# Side-chain replacements in a minibinder for an ImmA/IrrE family metallo-endopeptidase

Target, a bacterial ImmA/IrrE family metallo-endopeptidase: MTYHITNTNDTQSAWALIHEVAHASLNHIDYKSDVDLLRHEVAAWQEAKTMALELGVPIDEDHIQDCLDTYRDWLHKRATCPSCTVVGLQRSNGTYGCFNCQTSWKVPSSPLCRVSRTIVTS

Starting binder, 68 residues with two helices: QLRISLEDFEFSIEDMILLYKMYLRMLRQREERGGRDRERDRRRARFYLHILISYLFFFFSYLFSNNQ

In silico complex, binder last:
Amino acid sequence: MTYHITNTNDTQSAWALIHEVAHASLNHIDYKSDVDLLRHEVAAWQEAKTMALELGVPIDEDHIQDCLDTYRDWLHKRATCPSCTVVGLQRSNGTYGCFNCQTSWKVPSSPLCRVSRTIVTS
Amino acid sequence: QLRISLEDFEFSIEDMILLYKMYLRMLRQREERGGRDRERDRRRARFYLHILISYLFFFFSYLFSNNQ
């Protein structure tokens, strides 16, 4: 295994750039919910894979899934009911509701978005 | 796009389809990517399944309530 070579870092930087271009090509500007944000990320990585093959820098699936794990972990933490641990649903105003125990809760307004967006801490 | 709003929840059939497709993809990848990532793919699949079950529960509860 080759360790810490410059080409590896340049490759992942290229993948990140291609991923941001994919967001732009899909016109990802706003999202309606945490699940919609995940949908945007999944779509952007799928588009990025196609573009990367054409550019001769195929994206490693493990890299894609590691990147997506950040959004999945973030979503799971926000969506899990603090009272009964069942996954809740998000309202249009950004709060969550548990359909099992009727608890409602707020989540921080700052999305973990962001190579392309400013993160605002709550 | 089909969107069902009850009490202003963000719910769509497209979200359910996404979650199901991603669940199946993670199960398939578990067999394709080699052994050391197998547990991570299993956890990823469980993530999609848990959210999908909540969406399905909400959807069927909504339909059941509207039929009474």

The target's helices offer nonpolar Val35, Leu38, Val42 and Leu75, along with Arg72, His76 and an acidic stretch of Glu61, Asp62, Asp66 and Asp69. Its strands and loops add residues 86 to 92, Phe99 and Gln102.

All structures and binding effects here are predictions from evaluating computer-modelled interfaces, not measurements. Each binder mutant is made from, and compared with, the best design so far, called the reference.

## Along the two helices

What does His50Lys do to the starting binder?

It is expected to leave affinity about the same. The histidine only grazes target Val87, and lysine merely brushes that residue and target His76, so neither forms a substantial contact.

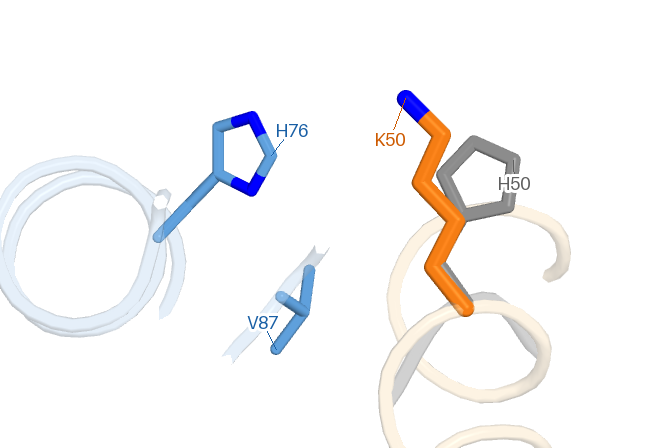
His50Lys, with the old side chain gray, the new one orange, and target His76 and Val87 blue. Each close-up shows one of several predicted models, with close polar atoms joined by dashes; the text follows the consensus of the predictions, so the two can differ.

How do Gln29Leu and Tyr55Met fare together?

Little change is expected, and neither is kept. Leu29 rests against target Glu61, which glutamine only skims. Met55 retains tyrosine's contact with target Leu89 and adds Val35, but these extra contacts bring no net benefit.

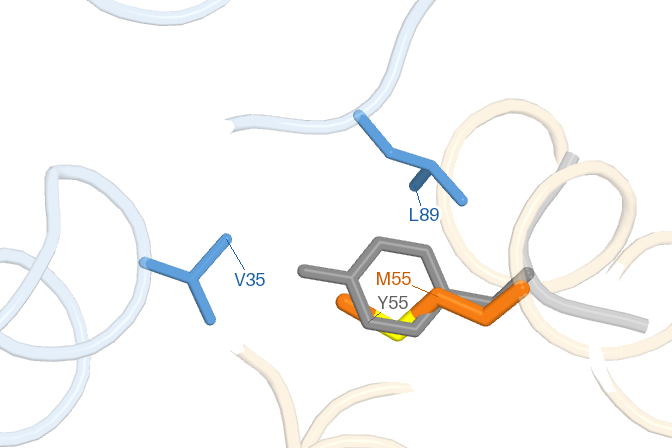
Tyr55Met beside target Val35 and Leu89.

What follows from Ser54Val?

This replacement is expected to hurt greatly. Serine lies against target Val87 and hydrogen-bonds to its backbone. Valine lacks the hydroxyl and its branch may crowd the spot, although the mutant has no reliable modelled pose to confirm this.

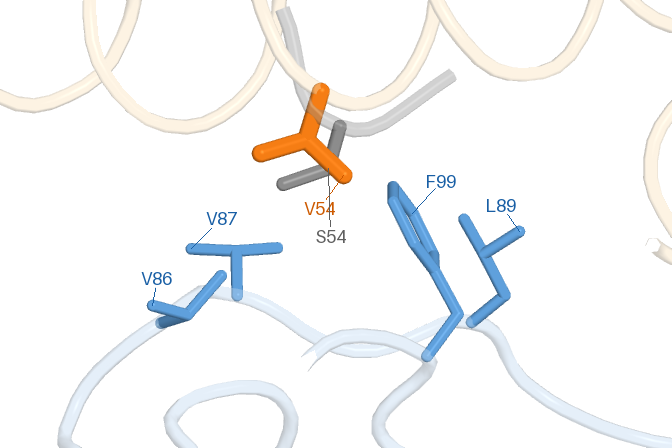
Ser54Val with target Val86, Val87, Leu89 and Phe99.

How does Phe47Met compare?

It is expected to reduce affinity sharply. Phenylalanine sits among target Leu38, Arg72, Leu75 and His76, whereas methionine loses both leucines and meets Asp73. Binder Ile51 also loses target Leu75. The broad ring probably fills this partly nonpolar hollow better than a flexible chain.

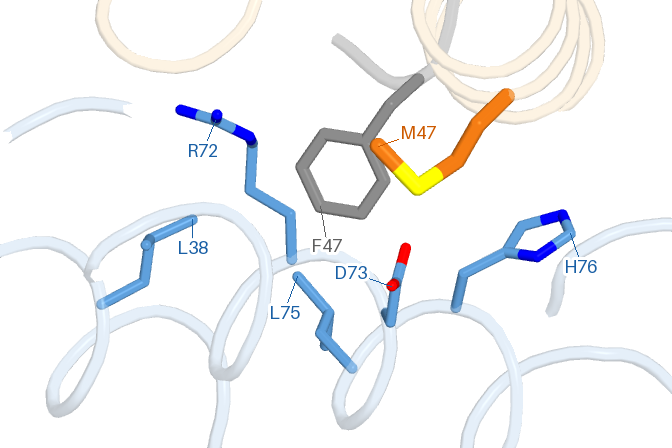
Phe47Met among target Leu38, Arg72, Asp73, Leu75 and His76.

What happens with His50Asp and Ile53Ser?

The pair is expected to enhance affinity, and this mutant becomes the reference. Where histidine only grazes target Val87, Asp50 contacts it and hydrogen-bonds to target His76. Binder Ser54 gains a hydrogen bond to the backbone of target Gly88. Position 53 has no steady contact before or after, but the two replacements are never separated, so neither can take sole credit.

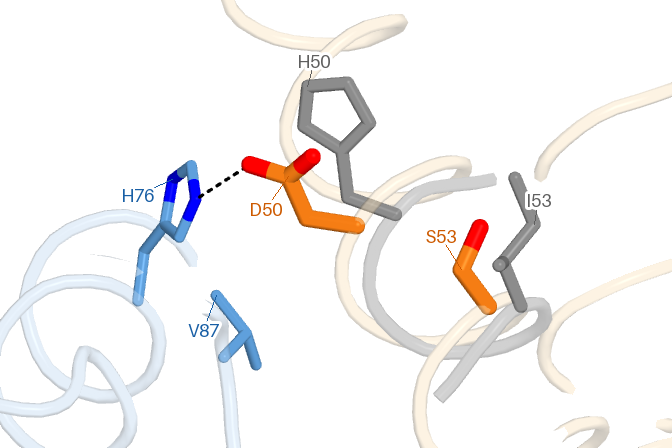
His50Asp and Ile53Ser with target His76 and Val87.

What does Gln29Phe do in the first helix?

Predicted affinity holds level, and the reference stays. Glutamine now hydrogen-bonds to target Glu61, while phenylalanine spreads over Glu61, Asp62 and Gln65. Binder Asp15 loses its salt bridge to target Arg39, so wider coverage may just offset the lost polar contacts.

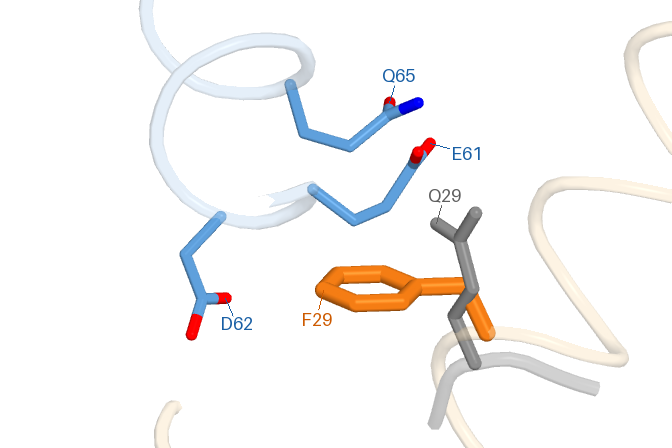
Gln29Phe beside target Glu61, Asp62 and Gln65.

## Around the target's strands and loops

What is the effect of Asp8Trp?

It is expected to help, and joins Asp50 and Ser53 in the new reference. Aspartate uses only its backbone, hydrogen-bonding to target Ser92. Tryptophan lies against target Leu89, Arg91 and Gly97 and hydrogen-bonds to the backbone of Gln90, so its large ring plausibly suits this strand surface. The pose shifts too: binder Phe9 loses contacts, while binder Leu2 reaches target Phe99 and Gln102.

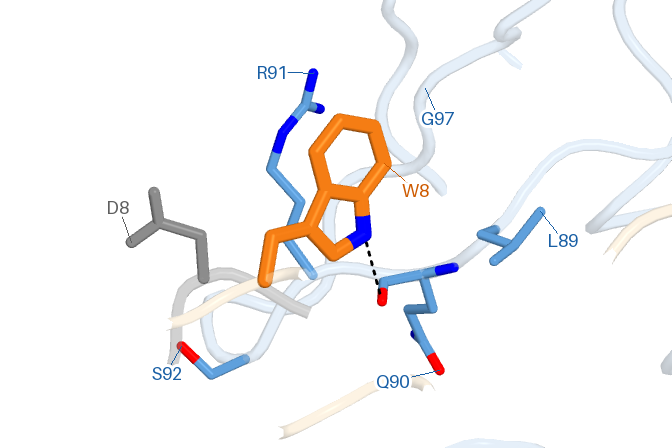
Asp8Trp with target Leu89, Gln90, Arg91, Ser92 and Gly97.

How does a mutant with Ser12Asp and Ile51Phe perform?

It is expected to reduce affinity and is set aside. Position 12 loses its faint contact with target Leu89 and Gln90. Phe51 keeps isoleucine's contact with target Val87 and adds Leu75, His76 and Ala79, but the binder moves and its Trp8 loses target Gly97. Either the added bulk or the new charge could be responsible.

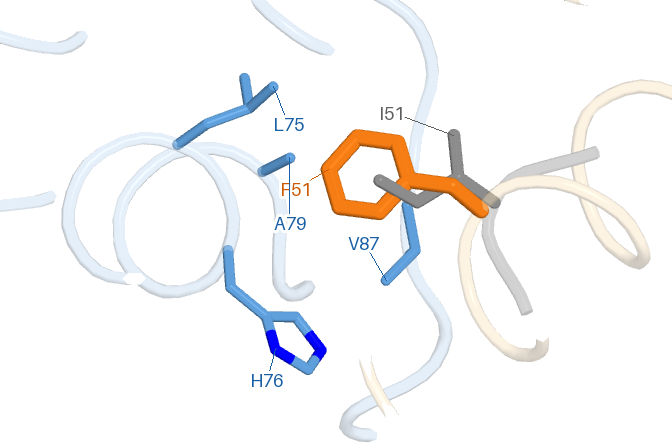
Ile51Phe with target Leu75, His76, Ala79 and Val87.

## The binder's N-terminal end and second helix

What do Leu2Met and Arg40Lys do together?

They are expected to make little difference. Met2 keeps leucine's contact with target Gln102 but loses Phe99. Lys40 preserves arginine's salt bridge to target Asp66, suggesting that either positive side chain serves.

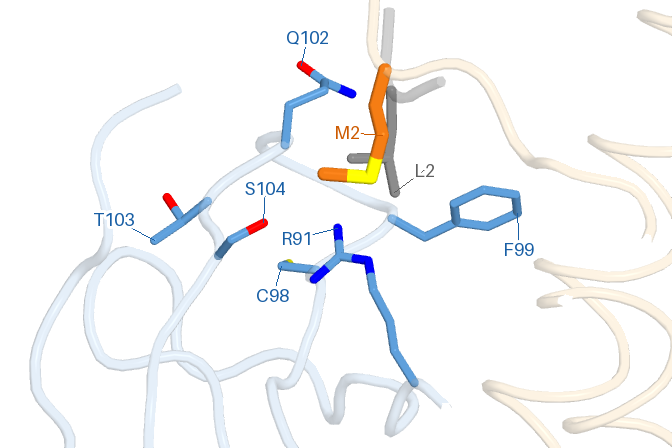
Leu2Met near target Arg91, Phe99 and Gln102.

What if Arg40Lys comes with Ser61Ile?

Again no real change is expected, and the reference stands. The bridge to target Asp66 persists, and Ile61 settles against target Phe99, which serine hardly reaches. Binder Arg43 also gains a bridge to target Asp69. The contacts do not explain the absence of a gain.

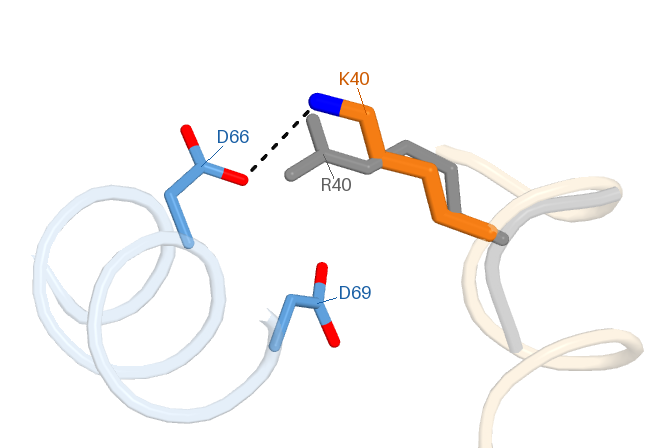
Arg40Lys opposite target Asp66 and Asp69.

Where do Glu7Gln and Ile51Val leave the design?

Its predicted affinity is about unchanged, so neither carries forward. Position 7 loses its hydrogen bond to target Ser92, while valine meets target Val87 as isoleucine does. That bond and isoleucine's extra carbon both appear dispensable.

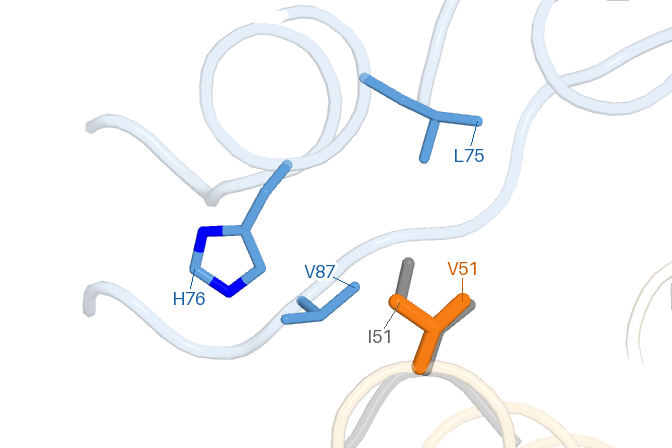
Ile51Val near target Leu75, His76 and Val87.

What comes of Gln1Asn with Phe47Tyr?

Together they are expected to hurt. Either residue at position 1 only brushes target Gln102. Tyr47 keeps target Arg72 and His76 and hydrogen-bonds to Asp73, but gives up Leu38 and Leu75. This mutant alone cannot apportion the loss.

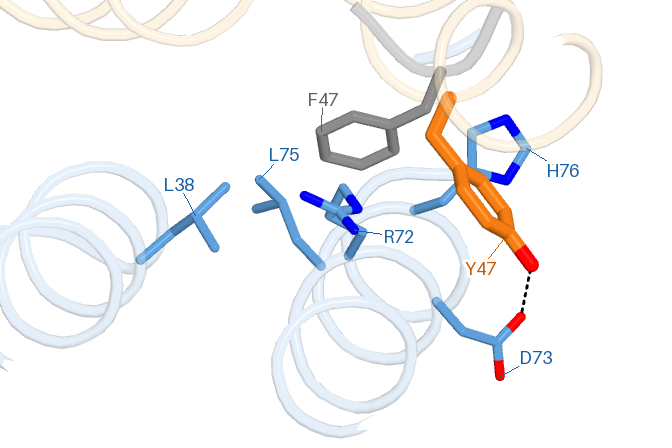
Phe47Tyr among target Leu38, Arg72, Asp73, Leu75 and His76.

What does Leu2Met do alone?

It is expected to be neutral and is not kept. Methionine retains target Phe99 and Gln102 and adds Gly97 and Cys98. Contacts from this terminal loop may be too mobile to matter much.

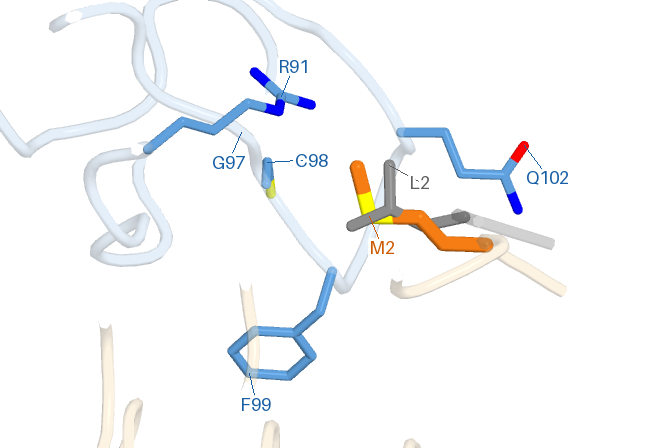
Leu2Met with target Arg91, Gly97, Cys98, Phe99 and Gln102.

## Around target Leu38 and Arg72

How do Met22Asn and Tyr48Lys affect the interface?

They are expected to reduce affinity greatly. Methionine lies against target Leu38, Arg39 and Val42, whereas the shorter, polar asparagine keeps only Leu38 and hydrogen-bonds to Arg72. Lys48 loses tyrosine's contact with target Arg72, perhaps through charge repulsion. Either replacement, or both, could cause the drop.

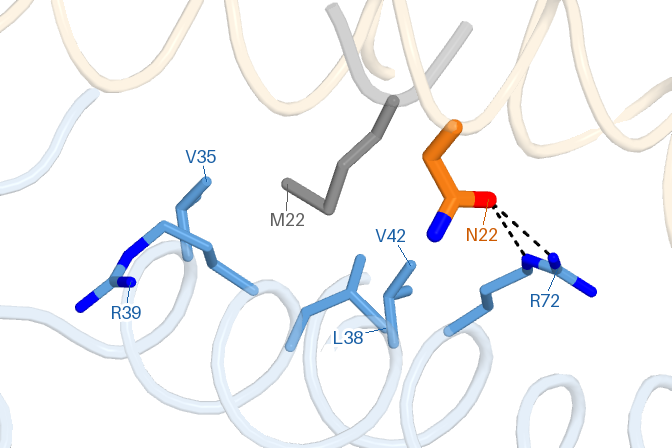
Met22Asn with target Val35, Leu38, Arg39, Val42 and Arg72.

What does Phe47Tyr do by itself?

It is expected to hurt, even without Gln1Asn. The ring again exchanges target Leu38 and Leu75 for a hydrogen bond to Asp73. Methionine loses the same leucines, which suggests that their nonpolar contact is worth more than the new bond.

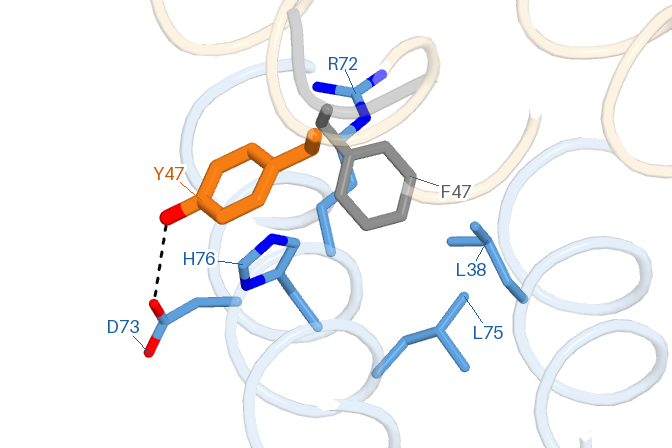
Phe47Tyr beside target Leu38, Arg72, Asp73, Leu75 and His76.

How does Met22Glu fare?

A large loss of affinity is expected. Glutamate keeps target Val42 but loses Leu38 and Arg39, forming no salt bridge with that arginine. Burying a charge beside nonpolar side chains is probably costly, and a new bridge from binder Arg25 to target Glu61 does not compensate.

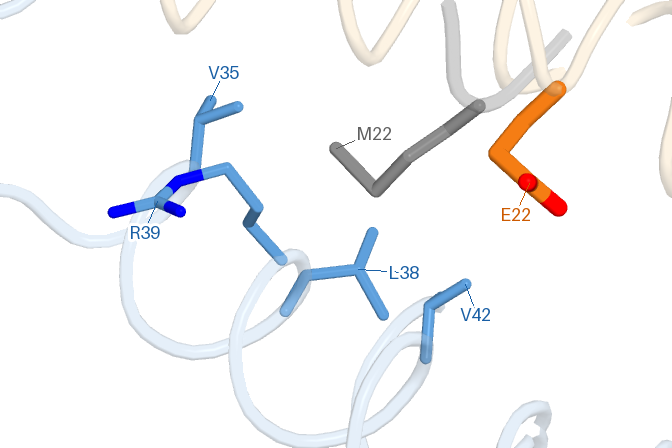
Met22Glu with target Val35, Leu38, Arg39 and Val42.

## The whole interface

The best design carries Asp8Trp, His50Asp and Ile53Ser. It is predicted to bind far better than the start, with a confidently modelled interface.

Final binder: QLRISLEWFEFSIEDMILLYKMYLRMLRQREERGGRDRERDRRRARFYLDILSSYLFFFFSYLFSNNQ

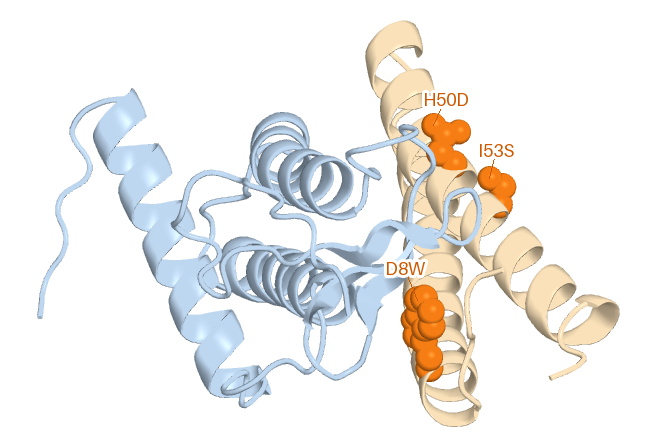
The final complex, with the target pale blue, the binder pale orange and the side chains that differ from the start as orange spheres.

Against the target's helices, the predictions favor nonpolar binder side chains: Phe47 reaching target Leu38 and Leu75, and Met22 against target Leu38 and Val42. At the strands and loops, they favor a large aromatic at binder position 8 and a small hydrogen-bonding serine at 54. They also favor binder Asp50 and Ser53 as a pair, although the Asp50 bond to target His76 does not persist in the final model.

Binder Arg33, Arg40 and Arg44 complement the target's acidic stretch, with lysine tolerated at 40. Binder position 51 accepts isoleucine or valine, and extra contacts at 2, 29 and 61 bring no evident gain.

The predictions disfavor methionine or tyrosine at binder position 47, valine at 54 and glutamate at 22, as well as the pairs Met22Asn with Tyr48Lys and Ser12Asp with Ile51Phe.